# Antibody Fv replacements against a clostridial Hpt domain-containing protein

The target was an Hpt domain-containing protein from an unclassified Clostridium.

Target sequence: MNFDDGLEKLGINKGEIISRFANNTNLVEKFIKAFLKDNTYYELKEAVDNLDYKEIEIKAHTLKGISLNLSFHTLFLLCTELVNDIRAHKYNKIKELFLDIKNEYERICKIISSIN

Starting Fv, numbered sequentially along each chain: VH: QVQLVQSGAEVKKPGASVKVSCKASGYTFTSYLMHWVRQAPGQGLEWMGTIFPKYDITNYAQKFQGRVSMTRDTSTSTVYMELSSLRYEDTAVYYCARAKQSWFDATPDSTSWFIAYWGQGTLVTVSS VL: QSVLTQPASVSGSPGQSITISCTGTSSDVGAIDRVSWYQQHPGKAPKLMIYEVTKRPSGVSSRFSGSKSGNTASLTISGLQAEDEADYYCFSSLGIANFVFGGGTKLTVL

Predicted complex (target, then binder):
């Protein structure tokens, strides 16, 4: 699949992300593909498995920032909710939110892997 | 304390290449953009390019495309700038310069990647 | 593509206030909102004086202030002193891909 089709399947607003990179579409593609090399999701998974609330906050906040920069809006919103819940000492939805994060992360990575 | 320590001054002949190093300390090396900026004698500051060490992604000013290569070694927290096919007008002080904001701390309110920390500079003289 | 225009030189007497302008093009949304200012003495690396138009880093004298109006950012130095004699550069980024310095302004203290 070509890069423009990949952006559409990711649900990325093309105008928004291209503007963030000052119309450098090659640089946009490099950063989106580099997401496959980022280990933050797996570090978050480990923190959730251990119920390490401080580490969950740190890794969810990091994944939130990455998602904002790459216009992964669903992942950004999910990570934001998780960060807010941890800061509010609301731990009852962590596993549910993480399952939603996992599903969205896997969807994003599958689409990126299909870009030529 | 954030520190950027650059390699020493160099004298090169036209047509040669130069490789300047910048060793970073006092922060998470891979999380921040690193710029290279040069200044010819009596001239202003000129942005050459940027590297993001985490992903080894580079973005070069069009003027330097094809002559500049920016690399990094994450095991030594060092970035490198190599400029090839040197000309007399490439005589300048070369700075590495770290952006203030971590890539991973982006928020909707903070989108500027301004330079907060500078290396000491490396004089490269291109002379016959 | 953003271009930042600065006057080549400005001068003032000790104790006066001076202002250095940095004018961008209107075609680049937010360029002036992300201006930083650098002071450079001869033989030294530049020093950050102002960031995000108006913010001053810890350790920078309150005599240095930043502002904007329309498509122009300004650096103001009050109570001018001999050591303020230096080159001053504005800098802006438009996202992660465009970085530009103004041409620089030489401040002379008479």
């Amino acid at each position: 699949m070509n890069f423009d089709d990949g952006l559409e399947k990711l649900g990325i607003n093309k105008g928004e992300i291209i503007s963030r990179f000052a119309n450098n579409t090659n640089l946009v593609e490099k950063f989106i593909k580099a997401f496959l090399k980022d280990n933050t999701y797996y570090e978050l998974k480990e923190a959730v498995d251990n119920l390490d609330y401080k580490e969950i906050e740190i890794k969810a906040h990091t994944l939130k920032g990455i998602s904002l920069n790459l216009s992964f809006h669903t992942l950004f919103l999910l990570c934001t909710e998780l960060v807010n819940d941890i800061r509010a000492h609301k731990y009852n939805k962590i596993k549910e939110l993480f399952l939603d994060i996992k599903n969205e992360y896997e969807r994003i990575c599958k689409i990126i892997s299909s870009i030529n | 304390q954030v520190q950027l320590v650059q390699s020493g001054a160099e004298v090169k002949k036209p047509g040669a290449s130069v490789k300047v190093s910048c060793k970073a300390s006092g922060y998470t090396f891979t999380s921040y953009l690193m710029h290279w900026v040069r200044q010819a004698p009596g001239q202003g500051l000129e942005w050459m390019g940027t590297i993001f060490p985490k992903y080894d992604i580079t973005n070069y000013a069009q003027k330097f495309q094809g002559r500049v290569s920016m690399t990094r070694d994450t095991s030594t927290s060092t970035v490198y700038m190599e400029l090839s096919s040197l000309r007399y007008e490439d005589t300048a002080v070369y700075y590495c310069a770290r952006a203030k904001q971590s890539w991973f701390d982006a928020t909707p309110d903070s989108t500027s990647w301004f330079i907060a920390y500078w290396g000491q500079g490396t004089l490269v003289t291109v002379s016959s | 593509q953003s271009v930042l225009t600065q006057p080549a030189s400005v001068s003032g007497s000790p104790g006066q206030s001076i202002t250095i302008s940095c004018t961008g093009t209107s075609s680049d949304v937010g360029a002036i909102d992300r201006v930083s200012w650098y002071q450079q003495h001869p033989g030294k690396a530049p020093k950050l004086m102002i960031y995000e138009v108006t913010k001053r880093p810890s350790g920078v004298s309150s005599r240095f202030s930043g502002s904007k109006s329309g498509n122009t950012a300004s650096l103001t130095i009050s109570g001018l002193q001999a050591e303020d004699e230096a080159d001053y550069y504005c800098f802006s980024s438009l996202g992660i891909a465009n970085f530009v310095f103004g041409g620089g302004t030489k401040l002379t203290v008479l």

All structures and binding outcomes were computed predictions, and none was measured experimentally.

## Variant 1

Heavy p.Tyr55Phe, p.Thr58Tyr and p.Phe104Glu together placed predicted binding below the reference (the best design so far, initially the starting Fv) and were not kept.

In CDR-H2, Phe55 still packed against target Phe31, Ala34 and Asp38 and added Ile66, but lacked the hydroxyl for tyrosine's hydrogen bond to Asp38. Tyr58 made no lasting contact. In CDR-H3, Glu104 kept target Thr62 but traded hydrophobic Ile66 for His61, including a backbone hydrogen bond. Heavy Trp103 lost target Phe21. New contacts from heavy Lys54, including a salt bridge to target Asp38, apparently did not compensate.

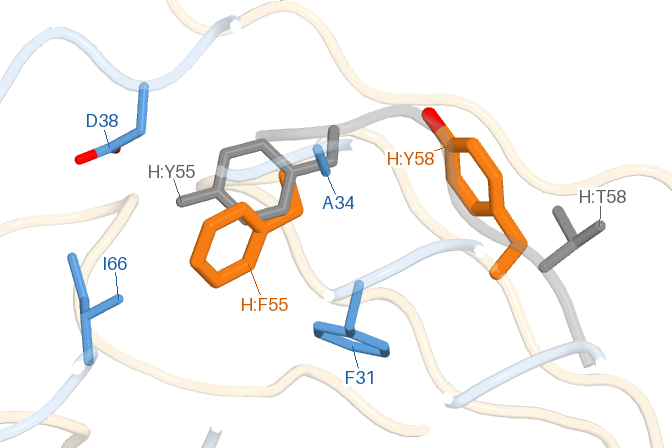
Heavy p.Tyr55Phe and p.Thr58Tyr with target Phe31, Ala34, Asp38 and Ile66, showing old side chains in gray, new ones in orange and target residues in blue. Throughout, dashed lines are the polar contacts of just the one model drawn; the text counts only contacts that most of the models share.

## Variant 2

The heavy p.Ile57Tyr variant was predicted to bind far more weakly than the reference and was dropped. Ile57, in CDR-H2, had rested against the target's helical Lys30 and Phe31. With tyrosine, the antibody could not be placed reliably, suggesting that this site suited a compact aliphatic side chain better than a large ring.

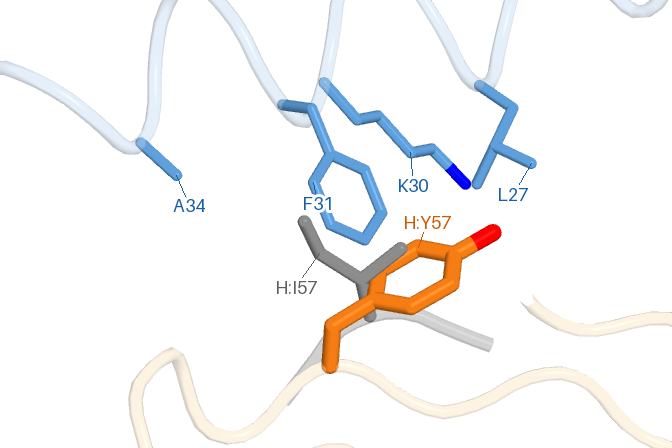
Heavy p.Ile57Tyr with target Leu27, Lys30, Phe31 and Ala34.

## Variant 3

When heavy p.Ile57His and p.Asp105Glu were introduced, predicted binding fell sharply, and neither was retained. No dependable binding arrangement emerged. Asp105, in CDR-H3, had only grazed target His61, so losing the packing of Ile57 on target Lys30 and Phe31 was the likelier, though unisolated, cause.

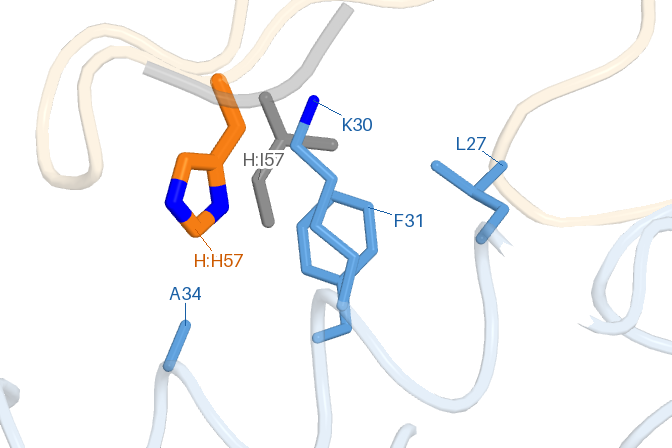
Heavy p.Ile57His with target Leu27, Lys30, Phe31 and Ala34.

## Variant 4

For heavy p.Ala106Ser, the prediction was essentially unaffected binding, and the reference stood. This CDR-H3 alanine had brushed target Gly65, Leu68 and Asn69. Serine brushed only the first two, and its hydroxyl found no steady partner.

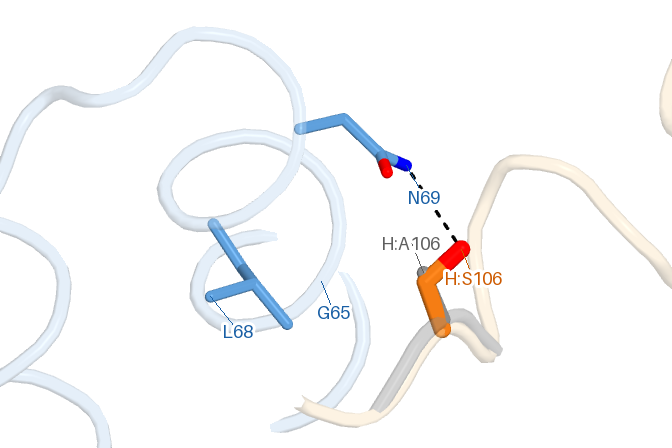
Heavy p.Ala106Ser with target Gly65, Leu68 and Asn69.

## Variant 5

Light p.Lys55Glu was predicted to be level with the reference and was not adopted. Neither residue at this CDR-L2 position engaged the target, probably explaining why charge reversal mattered little.

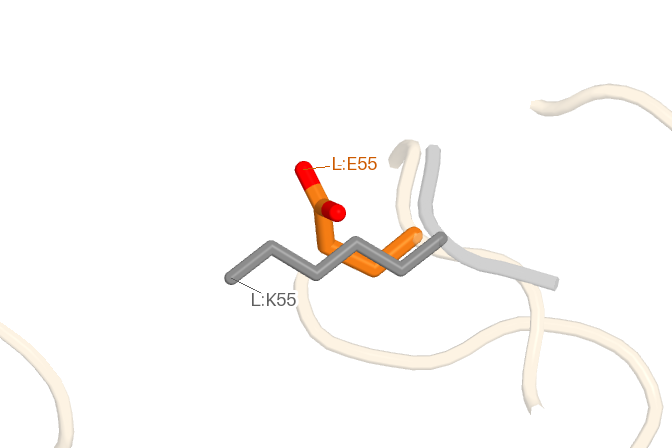
Light p.Lys55Glu, with the old binder laid onto the new pose and no target residue close enough to draw.

## Variant 6

The heavy p.Pro108Glu variant was an equivalent predicted binder, leaving the reference unchanged. Both residues packed from CDR-H3 against target Leu68. Glutamate's methylene groups may have substituted for the proline ring.

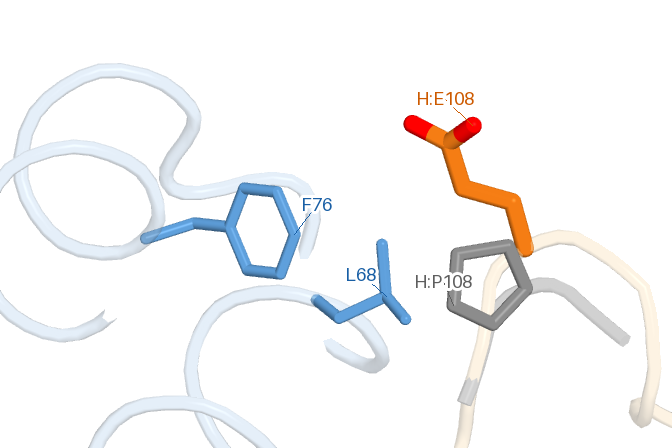
Heavy p.Pro108Glu with target Leu68 and Phe76.

## Variant 7

With heavy p.Phe52Leu, p.Tyr55Phe and p.Thr107Ser, predicted binding went down, and the set was discarded. Leu52, in CDR-H2, preserved contact with target Phe31 without an aromatic ring, while CDR-H3 position 107 stayed marginal to target Leu68. Phe55 again gained target Ile66 and forfeited the Asp38 hydrogen bond. The salt bridge from heavy Lys54 to target Asp38 reappeared, but seemed insufficient to offset these changes.

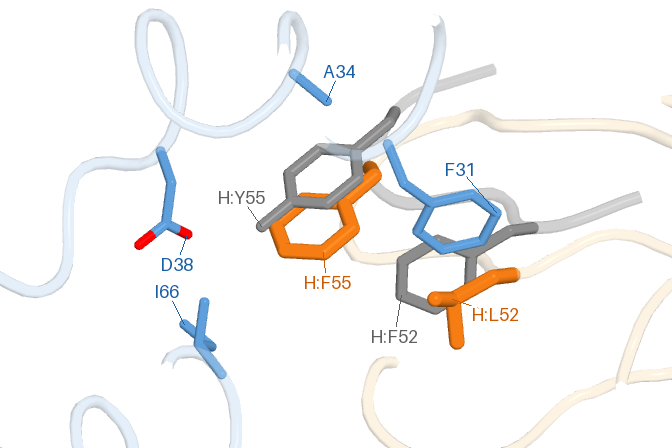
Heavy p.Tyr55Phe and p.Phe52Leu with target Phe31, Ala34, Asp38 and Ile66.

## Variant 8

The predicted result for heavy p.Ala106Ile was similar binding, so alanine remained. Isoleucine turned glancing contacts into packing against target Leu68 and Asn69. Considered alongside serine, this suggested a tolerant position where extra hydrophobic bulk offered little.

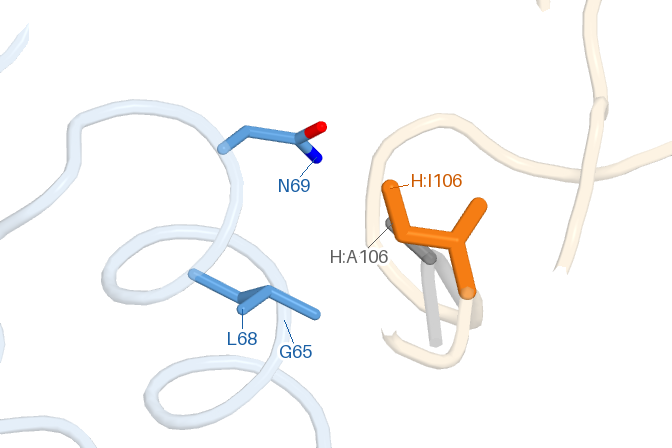
Heavy p.Ala106Ile with target Gly65, Leu68 and Asn69.

## Variant 9

Heavy p.Tyr55Ser, p.Ile57Lys and p.Thr107Lys put predicted binding far below the reference and were rejected. The model found no reliable orientation. Serine removed the ring that had covered target Phe31, Ala34 and Asp38, while Lys57 put a positive charge where isoleucine had met target Lys30. Either could have been more disruptive than the peripheral change at 107.

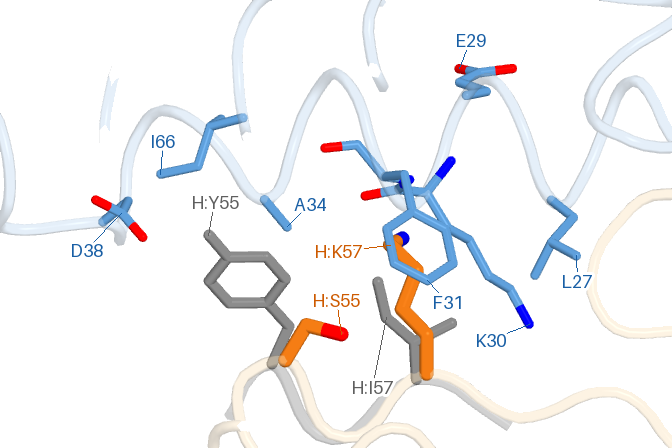
Heavy p.Tyr55Ser and p.Ile57Lys laid onto the earlier design's pose, with target residues including Lys30, Phe31, Ala34 and Asp38.

## Variant 10

The variant combining heavy p.Phe52Tyr, p.Tyr55Phe and p.Phe104Tyr was a weaker predicted binder and was set aside. Tyr52 retained target Phe31, and Tyr104 retained target Thr62 and Ile66, but heavy Trp103 lost target Phe21. The hydrogen bond from position 55 to target Asp38 disappeared again. Every Phe55 variant shared this loss and fared worse, implicating the hydroxyl, although that replacement was never tested alone.

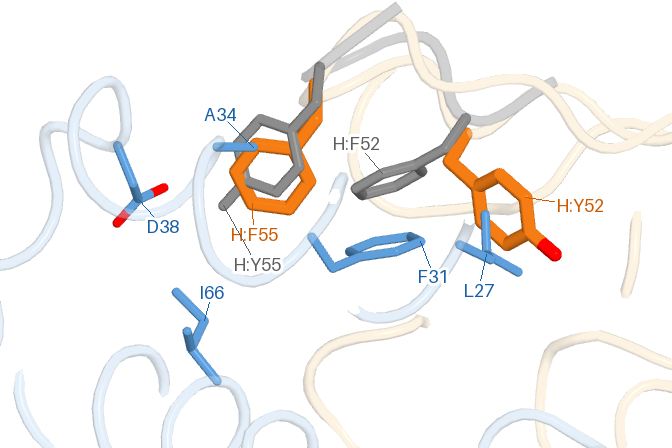
Heavy p.Tyr55Phe and p.Phe52Tyr with target Leu27, Phe31, Ala34, Asp38 and Ile66.

## Variant 11

When heavy p.Thr111Ser was made, predicted binding held steady, and threonine was kept. This CDR-H3 position had no persistent target contact with or without the methyl group.

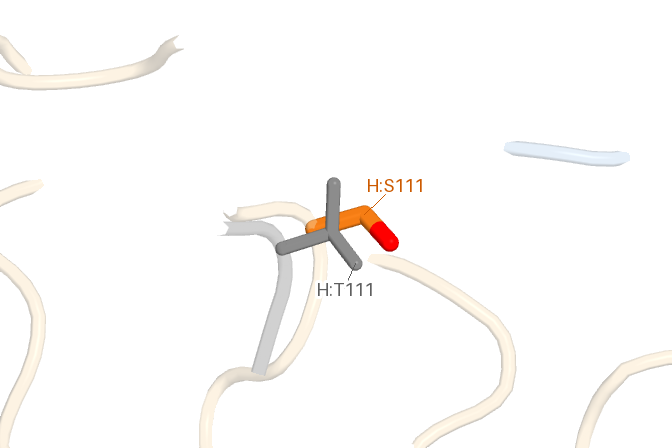
Heavy p.Thr111Ser, with no target residue close enough to draw.

## Variant 12

For light p.Ile96Asn, predicted binding was about the same, and the reference was unchanged. Ile96, in CDR-L3, had packed against target Phe21, Leu27 and Phe31, whereas polar asparagine only skimmed target Asn23 and Thr25. The antibody shifted, and light Ala97 lost target Phe21.

New contacts may have compensated. Heavy Trp103 packed against target Leu70, the heavy Thr58 backbone hydrogen-bonded to target Lys30, and heavy Trp113 hydrogen-bonded to the target Arg20 backbone.

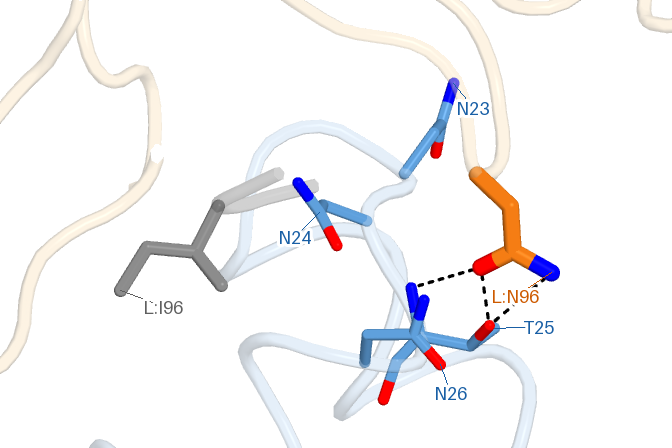
Light p.Ile96Asn with target Asn23, Asn24, Thr25 and Asn26, the old binder laid onto the new pose.

## Variant 13

Heavy p.Ile57Arg and p.Asn59Glu with light p.Ile96Leu left predicted binding far below the reference, and none was carried forward. The complex could not be modelled with confidence. Heavy Asn59, in CDR-H2, had hydrogen-bonded to target Asn24 and packed against Leu27, so its replacement may have contributed. The light replacement was conservative, and arginine beside target Lys30 was the stronger suspect, given the earlier results at heavy position 57.

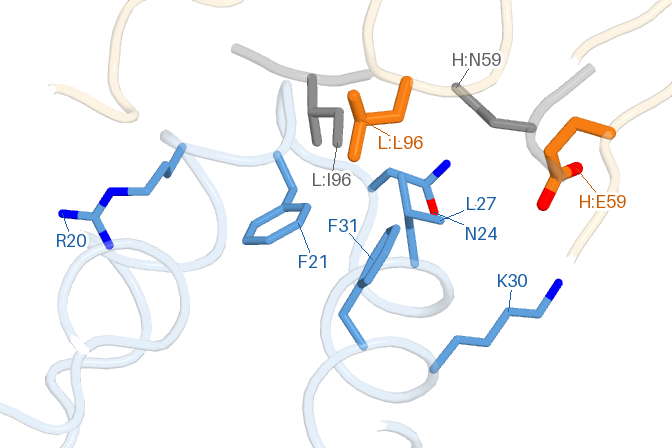
Light p.Ile96Leu and heavy p.Asn59Glu with target Arg20, Phe21, Asn24, Leu27, Lys30 and Phe31.

## Variant 14

The heavy p.Lys100Asn variant was a stronger predicted binder and became the reference. Neither residue at this CDR-H3 position made steady target contact, so contacts did not explain the gain. An indirect effect on loop shape or charge was possible.

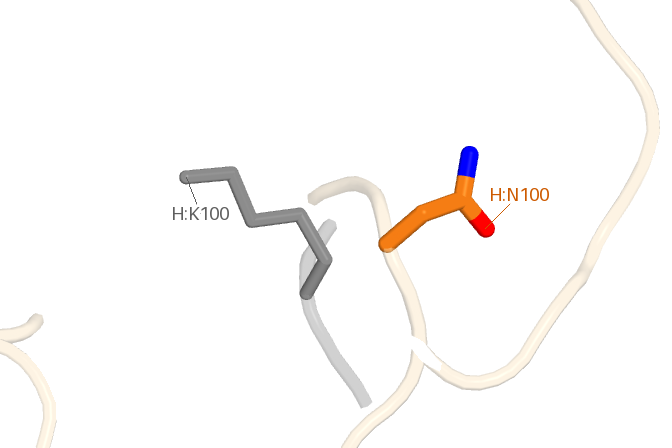
Heavy p.Lys100Asn, with no target residue close enough to draw.

## Variant 15

With light p.Leu94Phe, predicted binding stayed level with the new reference, and leucine was retained. Both side chains merely grazed target loop residue Ala22 from CDR-L3. Light Asn98 stopped packing against that alanine, at no evident cost.

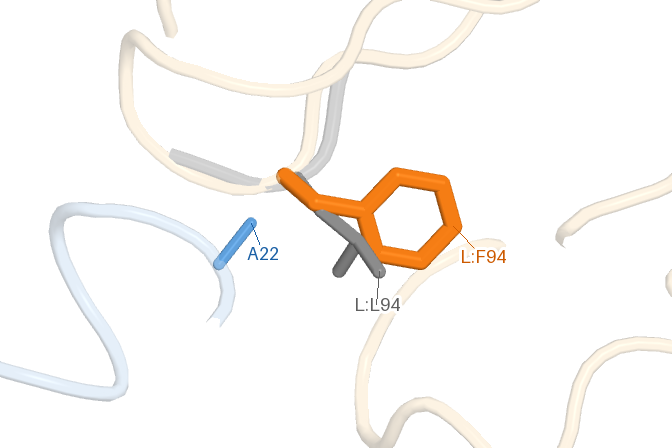
Light p.Leu94Phe with target Ala22.

## Variant 16

For heavy p.Trp103Phe with light p.Asn98Ser, the prediction was improved binding, and both entered the reference. The smaller CDR-H3 ring gave up target Phe21 but kept its packing on Phe31 and Asn69 and its backbone hydrogen bond to Asn69. In CDR-L3, Ser98 loosened contact with target Ala22, Ala97 lost target Phe21, and Ile96 gained target Arg20. Smaller side chains may have let the loops settle differently, but neither replacement could be credited alone.

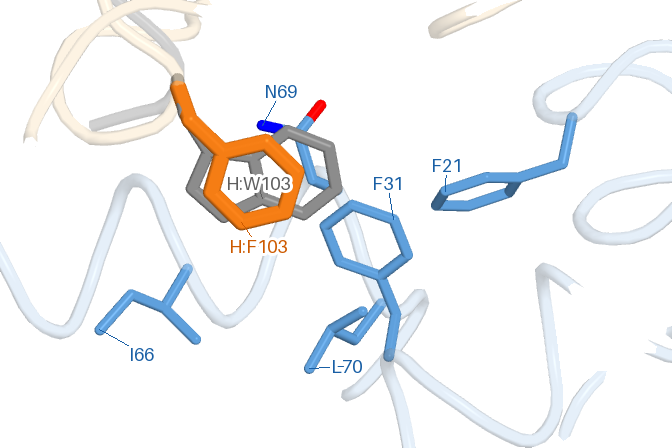
Heavy p.Trp103Phe with target Phe21, Phe31, Ile66, Asn69 and Leu70.

## Variant 17

Heavy p.Lys54Phe and p.Asp56Gly with light p.Ala97Met raised predicted binding above the reference, and all were kept. In CDR-H2, Lys54 had scarcely reached target Asp38, whereas phenylalanine packed against Asp38 and Thr62. Light Met97 extended alanine's faint contact with target Leu27 into packing on Leu27 and Phe31.

This added nonpolar coverage plausibly outweighed the lost contact between heavy Pro108 and target Phe76. Heavy position 56 remained out of contact, though glycine may have eased the loop's turn. The individual contributions were not separated.

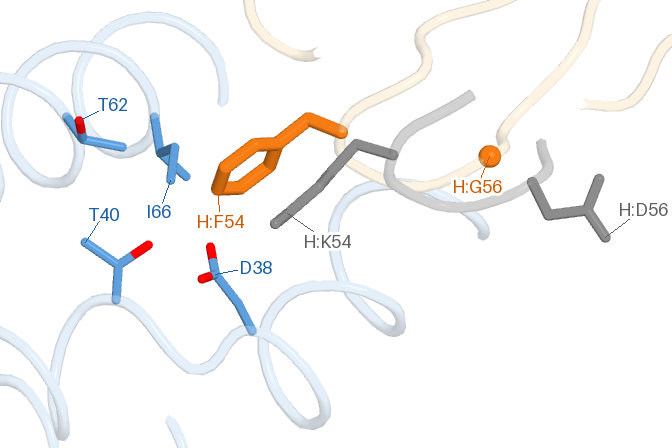
Heavy p.Lys54Phe and p.Asp56Gly with target Asp38, Thr40, Thr62 and Ile66.

## Final design and target preferences

Variant 17 was the best overall, with a confidently modelled interface and far stronger predicted binding than the starting Fv. It carried heavy p.Lys54Phe, p.Asp56Gly, p.Lys100Asn and p.Trp103Phe, and light p.Ala97Met and p.Asn98Ser.

Final sequence: VH: QVQLVQSGAEVKKPGASVKVSCKASGYTFTSYLMHWVRQAPGQGLEWMGTIFPFYGITNYAQKFQGRVSMTRDTSTSTVYMELSSLRYEDTAVYYCARANQSFFDATPDSTSWFIAYWGQGTLVTVSS VL: QSVLTQPASVSGSPGQSITISCTGTSSDVGAIDRVSWYQQHPGKAPKLMIYEVTKRPSGVSSRFSGSKSGNTASLTISGLQAEDEADYYCFSSLGIMSFVFGGGTKLTVL

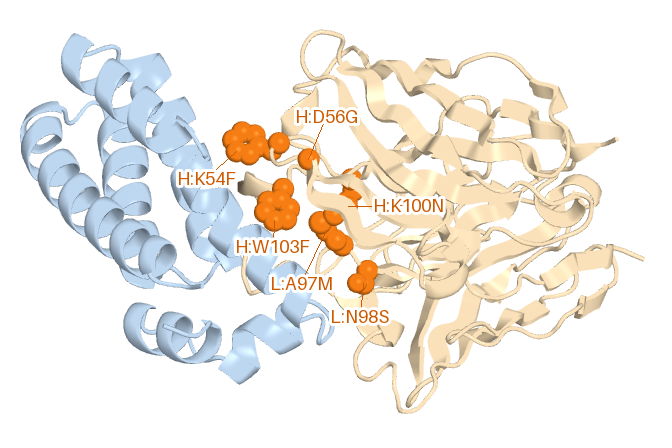
The final complex, with the target in pale blue, the binder in pale orange and side chains differing from the start as orange spheres.

The predictions favored hydrophobic enclosure of target Phe31 by heavy Phe52, Tyr55, Ile57 and Phe103 and light Met97. Heavy Phe54 and Phe104 extended aromatic coverage to target Thr62, with Phe104 also meeting Ile66. Light Ile96 covered target Arg20 and Phe21, although a shifted arrangement tolerated asparagine there.

Hydrogen bonds accompanied this packing, from heavy Tyr55 to target Asp38, heavy Asn59 to target Asn24, and heavy Asp105 to target His61. The heavy Phe103 backbone bonded to target Asn69, and the light Ile96 backbone to that of target Arg20. Away from the interface, asparagine was preferred to lysine at heavy 100, while the changes tried at heavy 106, 108 and 111 and light 55 and 94 mattered little.

Above all, the predictions favored keeping a compact hydrophobic isoleucine at heavy 57, avoiding aromatic or positively charged side chains there and, less certainly, avoiding loss of the heavy Tyr55 hydroxyl.